# Designing a minibinder for a Nitrosococcus response regulator receiver

The target is a response regulator receiver from Nitrosococcus.

Target sequence: MLVPEILLVIRKRGNIRVLRQALEAHKLTCVEVSSKEALEGLLEKPLCPDLALVDVSGFGESIKSMCELLQQKEIPFIVLSAKGELSLSNQALYHGAASILEKPIIKPLLLKLIRRMVHAGAC

Starting binder sequence: SDADARELEELKRRAQALLRRVAAMPAGSRETPESRREREELNRRSQEVLRRVQARFKSLSEAEQDRLLDLIAATEAILRIIFAIEEEQAKLAQ

Folding the sequences together gives this model.
Amino acid sequence: MLVPEILLVIRKRGNIRVLRQALEAHKLTCVEVSSKEALEGLLEKPLCPDLALVDVSGFGESIKSMCELLQQKEIPFIVLSAKGELSLSNQALYHGAASILEKPIIKPLLLKLIRRMVHAGAC
Amino acid sequence: SDADARELEELKRRAQALLRRVAAMPAGSRETPESRREREELNRRSQEVLRRVQARFKSLSEAEQDRLLDLIAATEAILRIIFAIEEEQAKLAQ
């Protein structure tokens, strides 16, 4: 049985290490990208992550097109945002995000959402 | 809680009513100050509910956590409606 694979779309380096460690401690494999171009390049490969976590911080106007790409590839995704980024969070929800979480991340909530979405057989 | 669920039902009704009103406006219509105030109030209250409900998650049993996810999903549905209102208004202003 394959271990669930989580695509991390996160621009800010410090956030990615802590999040990755938490996910790997719960037996989730992670693949990281830190730019829209890297996301595009990764998704041209025959890769099928079970879920993506998209931190909107630092991506600004690119969020709409990144959400649309994830929808096109049928990859479910959760959006992470800072308190001041609520407009981007609403936009991501409208463009197909399954949920939004405000930073700092409440780990039990994130893990519950991941388990629910992965068990639903996405991808 | 029951209070959160009742607040979300009110916010949903108001958001849906506002979307219908905006969608019925003629091409070229600009957002009125009243509609802007209502949209912003709905967004503020919905975001507050979402934050409040998510913050409670750490202290709950598994069964309570599952019910809370339903409230979170309901709140996120309202936020989608609020963004749809913004999109419809922008379309009318073209």

All structures and binding outcomes here are computational predictions, not assay results.

## Step 1

Is Phe57→Glu/Glu76→Phe/Phe83→Leu a favourable change to the binder? No, it is predicted to be highly unfavourable, so the starting design remains the reference, the best design so far.

In the reference, Phe57 on helix 2 rests against target Pro108, Leu109 and Lys112. On helix 3, Glu76 hydrogen-bonds to target Ser99 and the Ile100 backbone, while Phe83 lies against target Asn90, Gln91 and Tyr94. The variant cannot be placed reliably, and no single mutation can take the blame.

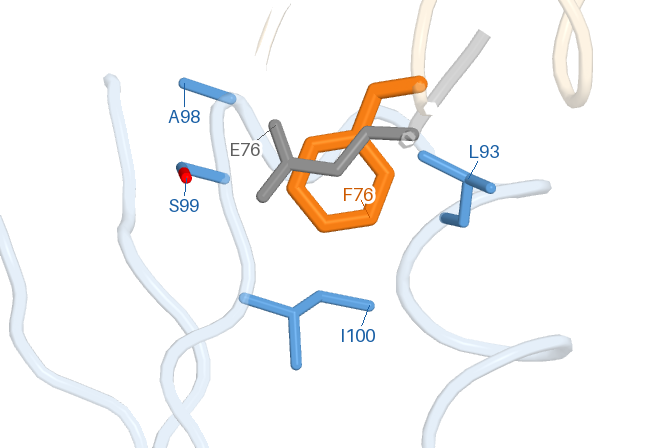
Glu76→Phe, with the old side chain gray, the new one orange, and target Leu93, Ser99 and Ile100 blue. In every panel, a dashed line is a polar contact in that particular model; the text counts only contacts that most of the models share.

## Step 2

Does the Glu76→Asn variant bind more tightly than the reference? No, less tightly, according to the prediction.

Asparagine keeps the hydrogen bond to target Ser99 but loses the one to the Ile100 backbone, as does binder Gln54. The shorter, neutral side chain probably cannot bridge both partners as glutamate does.

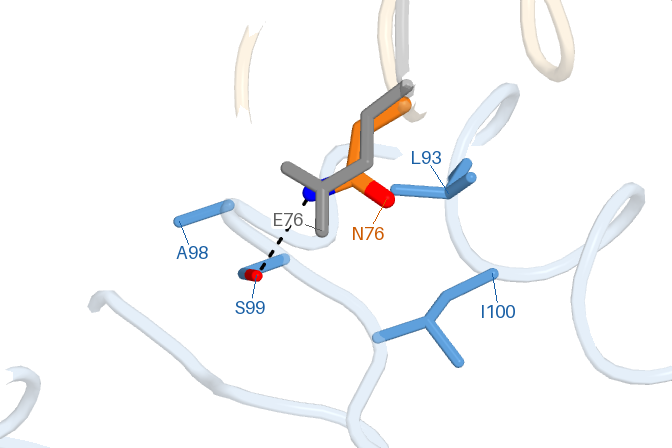
Glu76→Asn beside target Leu93, Ser99 and Ile100.

## Step 3

True or false: Phe83→Leu boosts the binder's affinity? False; predicted affinity goes down.

The aromatic ring covers target Asn90, Gln91 and Tyr94. Leucine may be too small for that surface, though the variant yields no dependable bound structure to confirm this.

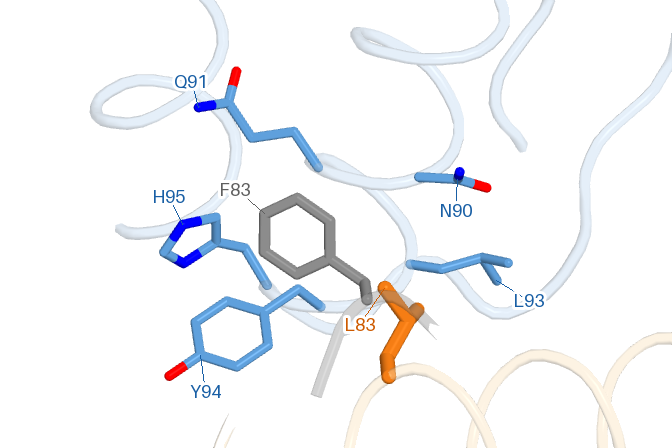
Phe83→Leu beside target Asn90, Gln91 and Tyr94.

## Step 4

Does Leu69→Met/Phe83→Tyr favour or disfavour binding? It favours predicted binding, and both mutations enter the reference.

Met69, on helix 3, meets the same target residues as leucine: Lys112, Leu113 and Arg116. Tyr83 preserves the ring's packing and adds a hydrogen bond to target Gln91. That bond plausibly explains the gain, but neither mutation is tested alone.

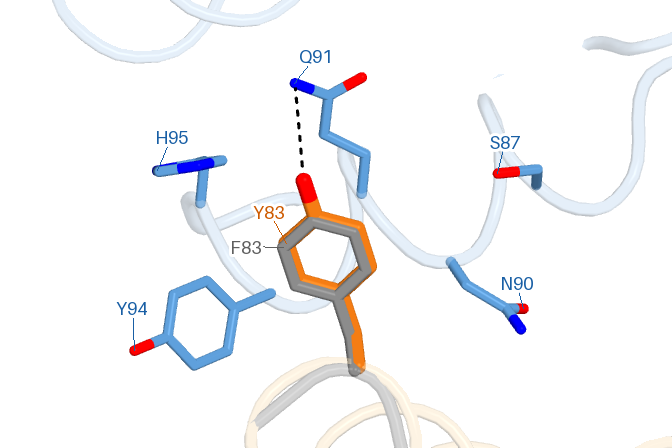
Phe83→Tyr beside target Asn90, Gln91 and Tyr94.

## Step 5

Does Gln47→Glu/Arg51→Gln/Met69→Arg hurt or help binding? It hurts badly in the prediction.

In the reference, Gln47 on helix 2 hydrogen-bonds to target Asn90, and Arg51 forms a salt bridge with target Glu102. The variant's placement is uncertain, but it removes the charge that bridge needs, and Arg69 may be repelled by target Lys112 and Arg116.

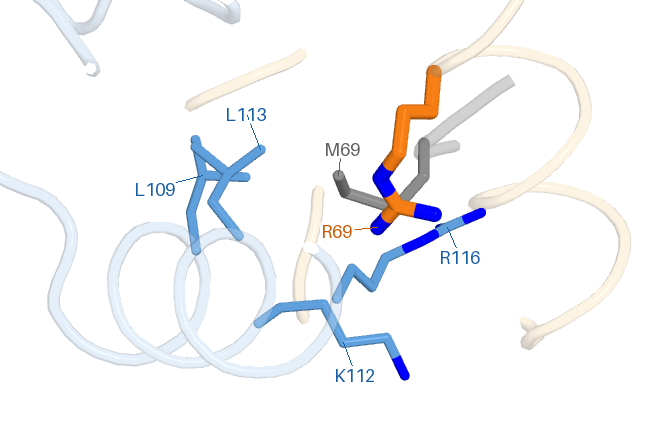
Met69→Arg, laid onto the earlier pose, beside target Lys112, Leu113 and Arg116.

## Step 6

Does Gln16→Glu/Leu68→Ala/Met69→Leu make the binder stick better? Yes, modelled binding improves, and this becomes the reference.

The restored Leu69 keeps methionine's partners. Binder positions 16, on helix 1, and 68, on helix 3, have no lasting target contact before or after. A salt bridge appears between binder Asp70 and target Arg116 and may contribute, but the contacts do not reveal which mutation matters.

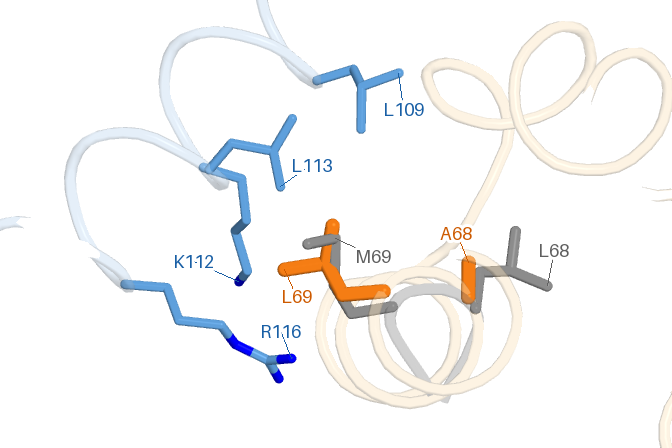
Met69→Leu and Leu68→Ala, with target Lys112, Leu113 and Arg116.

## Step 7

Is Asp70→Glu/Arg80→Met a favourable change? It is predicted to be neutral, so the reference stays.

Glu70 loses the salt bridge to target Arg116. Met80 gives up arginine's hydrogen bonds to the target backbone at Leu93 and Ala97, but lies against both Leu93 and Tyr94. Added nonpolar contact may offset the polar losses.

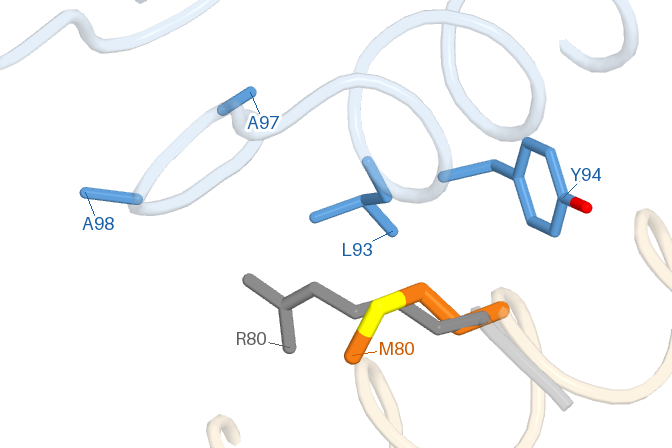
Arg80→Met beside target Leu93, Tyr94 and Ala97.

## Step 8

Does the Glu76→Leu variant bind more tightly than the reference? No, it is computed to bind far less tightly.

Leucine fits against target Leu93, Ser99 and Ile100 but cannot make glutamate's hydrogen bonds. Covering the target's polar groups without offering them a partner is probably costly.

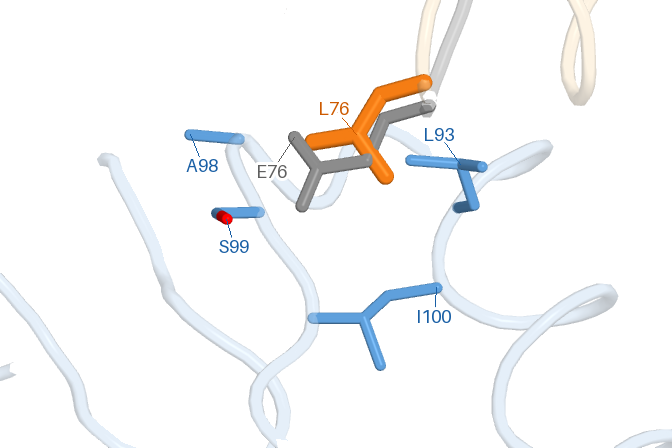
Glu76→Leu beside target Leu93, Ser99 and Ile100.

## Step 9

True or false: Glu62→Trp/Arg80→Glu raises affinity? False; predicted affinity falls sharply.

Both sites are on helix 3. Tryptophan cannot replace Glu62's salt bridge to target Lys112, and glutamate cannot donate Arg80's hydrogen bonds to the target backbone. Either loss could matter, but no trustworthy bound arrangement emerges.

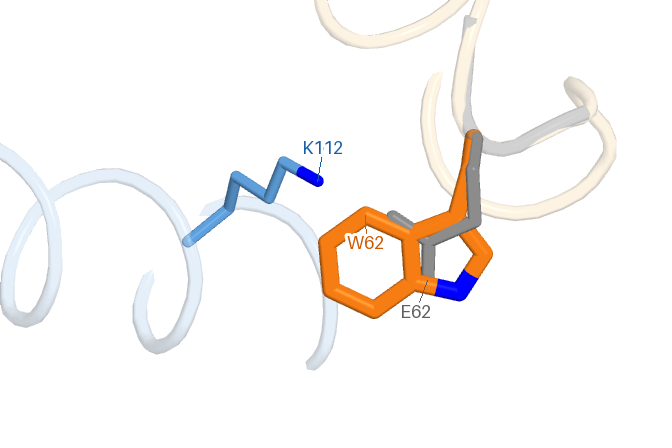
Glu62→Trp, laid onto the earlier pose, beside target Lys112.

## Step 10

Does Gln54→Phe/Glu76→Ala/Ala84→Phe favour or disfavour binding? It strongly disfavours predicted binding.

Phe54, on helix 2, gains contact with target Leu101 and Glu102, while Phe84 meets target Tyr94 as alanine did. However, binder positions 54 and 76 both lose their hydrogen bonds, and Ala76 hardly reaches the target. Given steps 2 and 8, losing Glu76 is a likely contributor.

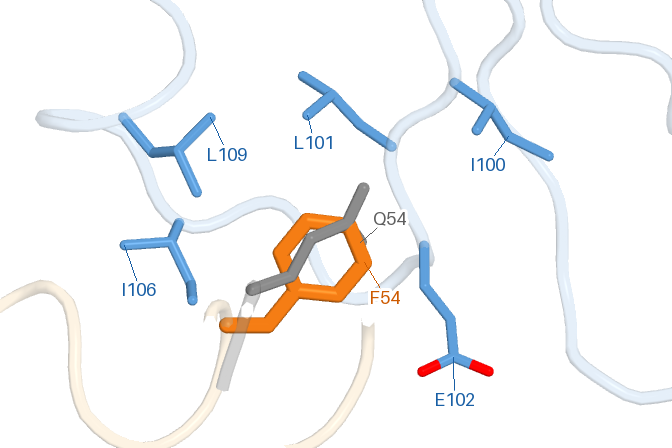
Gln54→Phe beside target Ile100, Leu101, Glu102 and Leu109.

## Step 11

Does Tyr83→Leu hurt or help? It hurts modelled binding.

Leucine touches target Leu93 and Tyr94 but abandons tyrosine's contacts with target Asn90 and Gln91. Binder Asn43 and Leu79 also let go of Asn90, suggesting that the ring steadies this end of the interface.

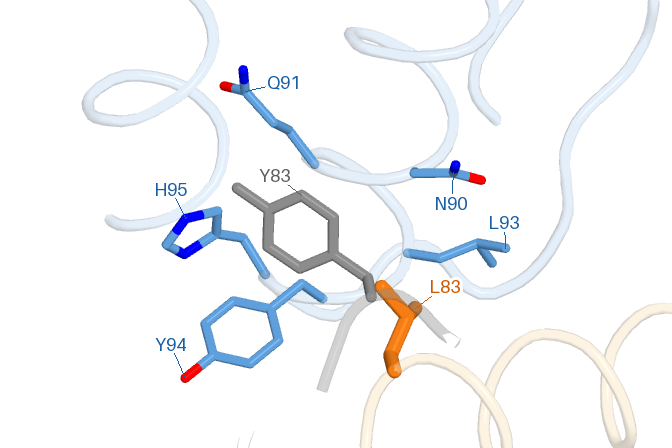
Tyr83→Leu beside target Asn90, Gln91, Leu93 and Tyr94.

## Step 12

Does Phe57→Met make the binder stick better? No, predicted binding becomes much worse.

Methionine still reaches target Pro108 and Leu109, but no longer Lys112. A flexible chain seems a poor substitute for a broad, rigid ring that can also lie along lysine's hydrocarbon stem.

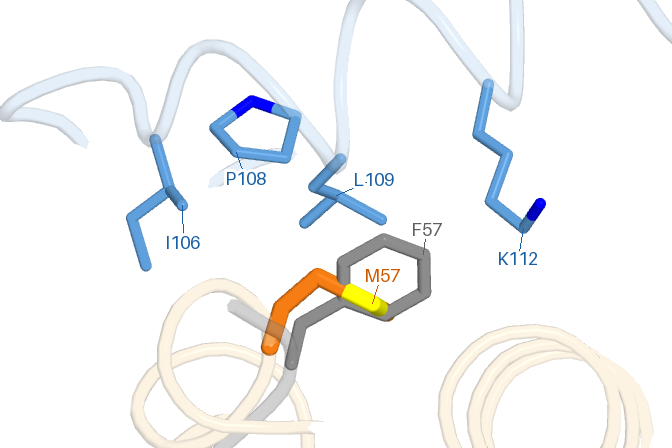
Phe57→Met beside target Pro108, Leu109 and Lys112.

## Step 13

Is Gln54→Ala a favourable change? Yes, the prediction is favourable, and Ala54 joins the reference.

Alanine gives up glutamine's hydrogen bond to the target Ile100 backbone and only grazes target Ile106 and Leu109. Elsewhere, binder Lys58 gains contact with target Pro108, binder Ile72 meets target Leu109, and the backbone of binder Asp66 hydrogen-bonds to target Arg116. The smaller residue may let its neighbours settle closer.

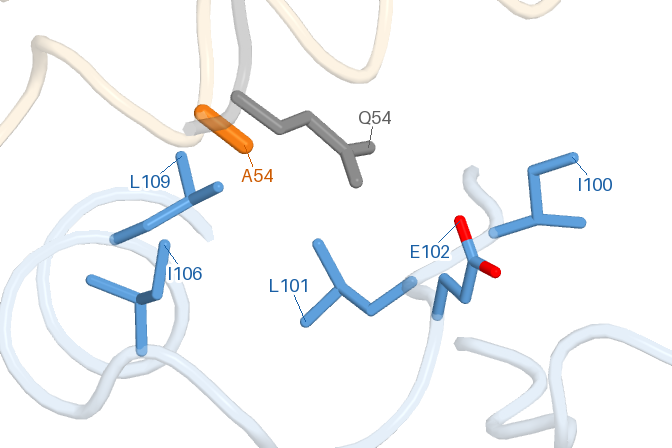
Gln54→Ala beside target Ile100, Ile106 and Leu109.

## Step 14

Does the Gln65→Leu/Glu76→Phe/Ala84→Tyr variant bind more tightly than the reference? No, far less tightly in the model.

On helix 3, Leu65 retains contact with target Lys112, and Tyr84 with target Tyr94. Phe76 keeps glutamate's neighbours without its hydrogen bonds. The binder shifts, and its Asn43 and Gln47 lose their bonds to target Asn90. Removing Glu76 is again suspect, though added bulk may contribute.

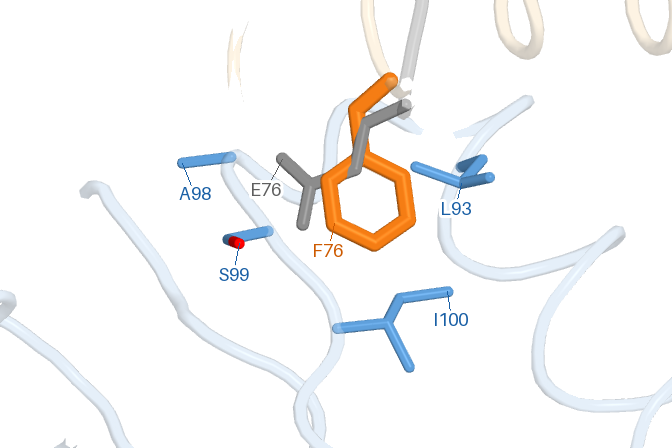
Glu76→Phe beside target Leu93, Ser99 and Ile100.

## Step 15

True or false: Gln47→Leu/Leu69→Tyr/Glu76→Met boosts affinity? False; computed affinity drops steeply.

Leu47 still touches target Leu86 but cannot hydrogen-bond to Asn90. Tyr69 loses target Lys112, and Met76 offers packing alone. The lost polar bonds probably matter, although the three effects cannot be separated.

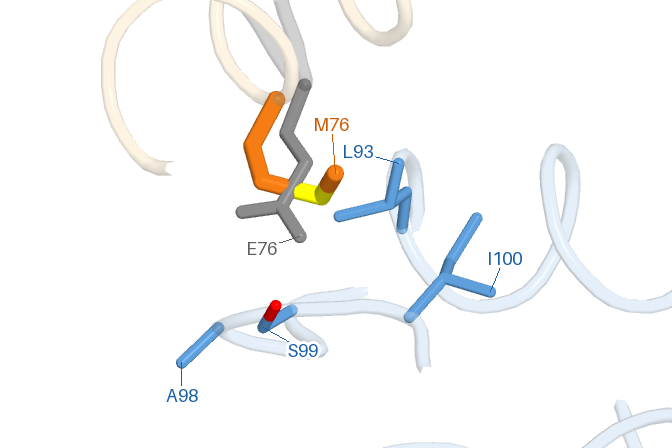
Glu76→Met beside target Leu93, Ser99 and Ile100.

## Step 16

Does Lys58→Ile/Leu69→Gln favour or disfavour binding? It is expected to disfavour binding.

Ile58, on helix 2, keeps target Pro108 but loses Ile106. Gln69 keeps target Lys112 and Arg116 but loses Leu113. Each sheds a hydrophobic partner, so either could explain the decline.

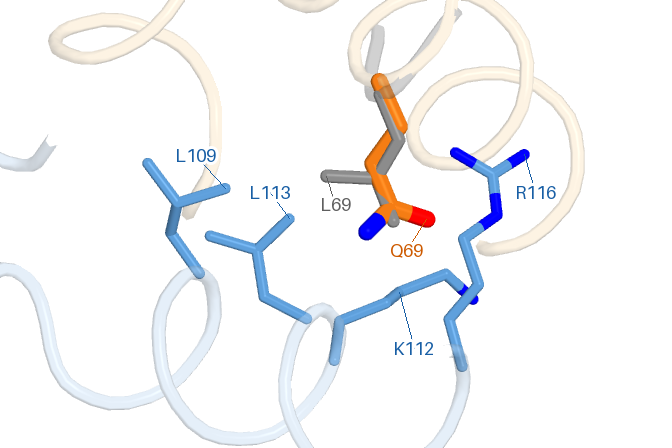
Leu69→Gln beside target Lys112, Leu113 and Arg116.

## Step 17

Does Tyr83→Leu hurt or help now that the binder carries Ala54? It hurts predicted binding again.

Leucine holds on to target Asn90 and Tyr94 but misses Gln91, while binder Asn43 and Gln47 lose their hydrogen bonds to Asn90. Its poorer showing in three backgrounds suggests a preference for an aromatic ring.

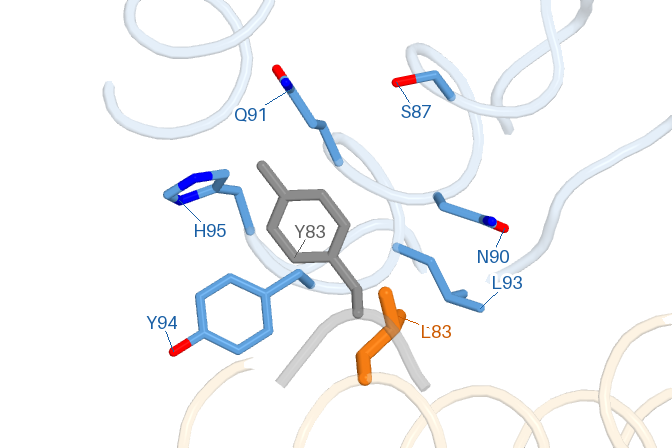
Tyr83→Leu beside target Asn90, Gln91 and Tyr94.

## The final design and what the target wants

The best design comes from step 13 and carries Gln16→Glu/Gln54→Ala/Leu68→Ala/Phe83→Tyr. It is predicted to bind far better than the start, with a confidently modelled interface.

Final sequence: SDADARELEELKRRAEALLRRVAAMPAGSRETPESRREREELNRRSQEVLRRVAARFKSLSEAEQDRALDLIAATEAILRIIYAIEEEQAKLAQ

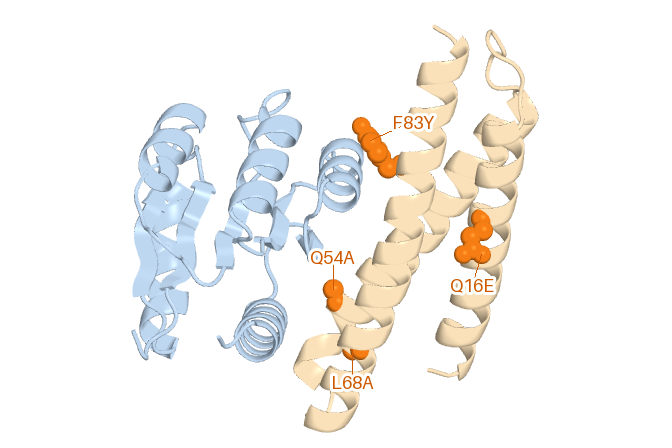
The final complex, with the target pale blue, the binder pale orange, and side chains that differ from the start as orange spheres.

Binder helices 2 and 3 carry the interface. The predictions most clearly favour glutamate at 76, hydrogen-bonding to target Ser99 and the Ile100 backbone, flanked by two aromatic anchors: Phe57 against target Pro108, Leu109 and Lys112, and Tyr83 against target Asn90, Gln91 and Tyr94. They also prefer a small alanine to glutamine at binder position 54.

Less certainly, since the evidence comes from combined mutations, they favour an aliphatic residue such as leucine at binder position 69. They likewise support keeping the hydrogen bonds of binder Gln47 and Arg80, and the salt bridges from Arg51 to target Glu102 and from Glu62 to target Lys112.

The predictions argue against shortening Glu76 or making it hydrophobic, replacing either ring with an aliphatic chain and, tentatively, placing positive charge beside target Lys112 and Arg116.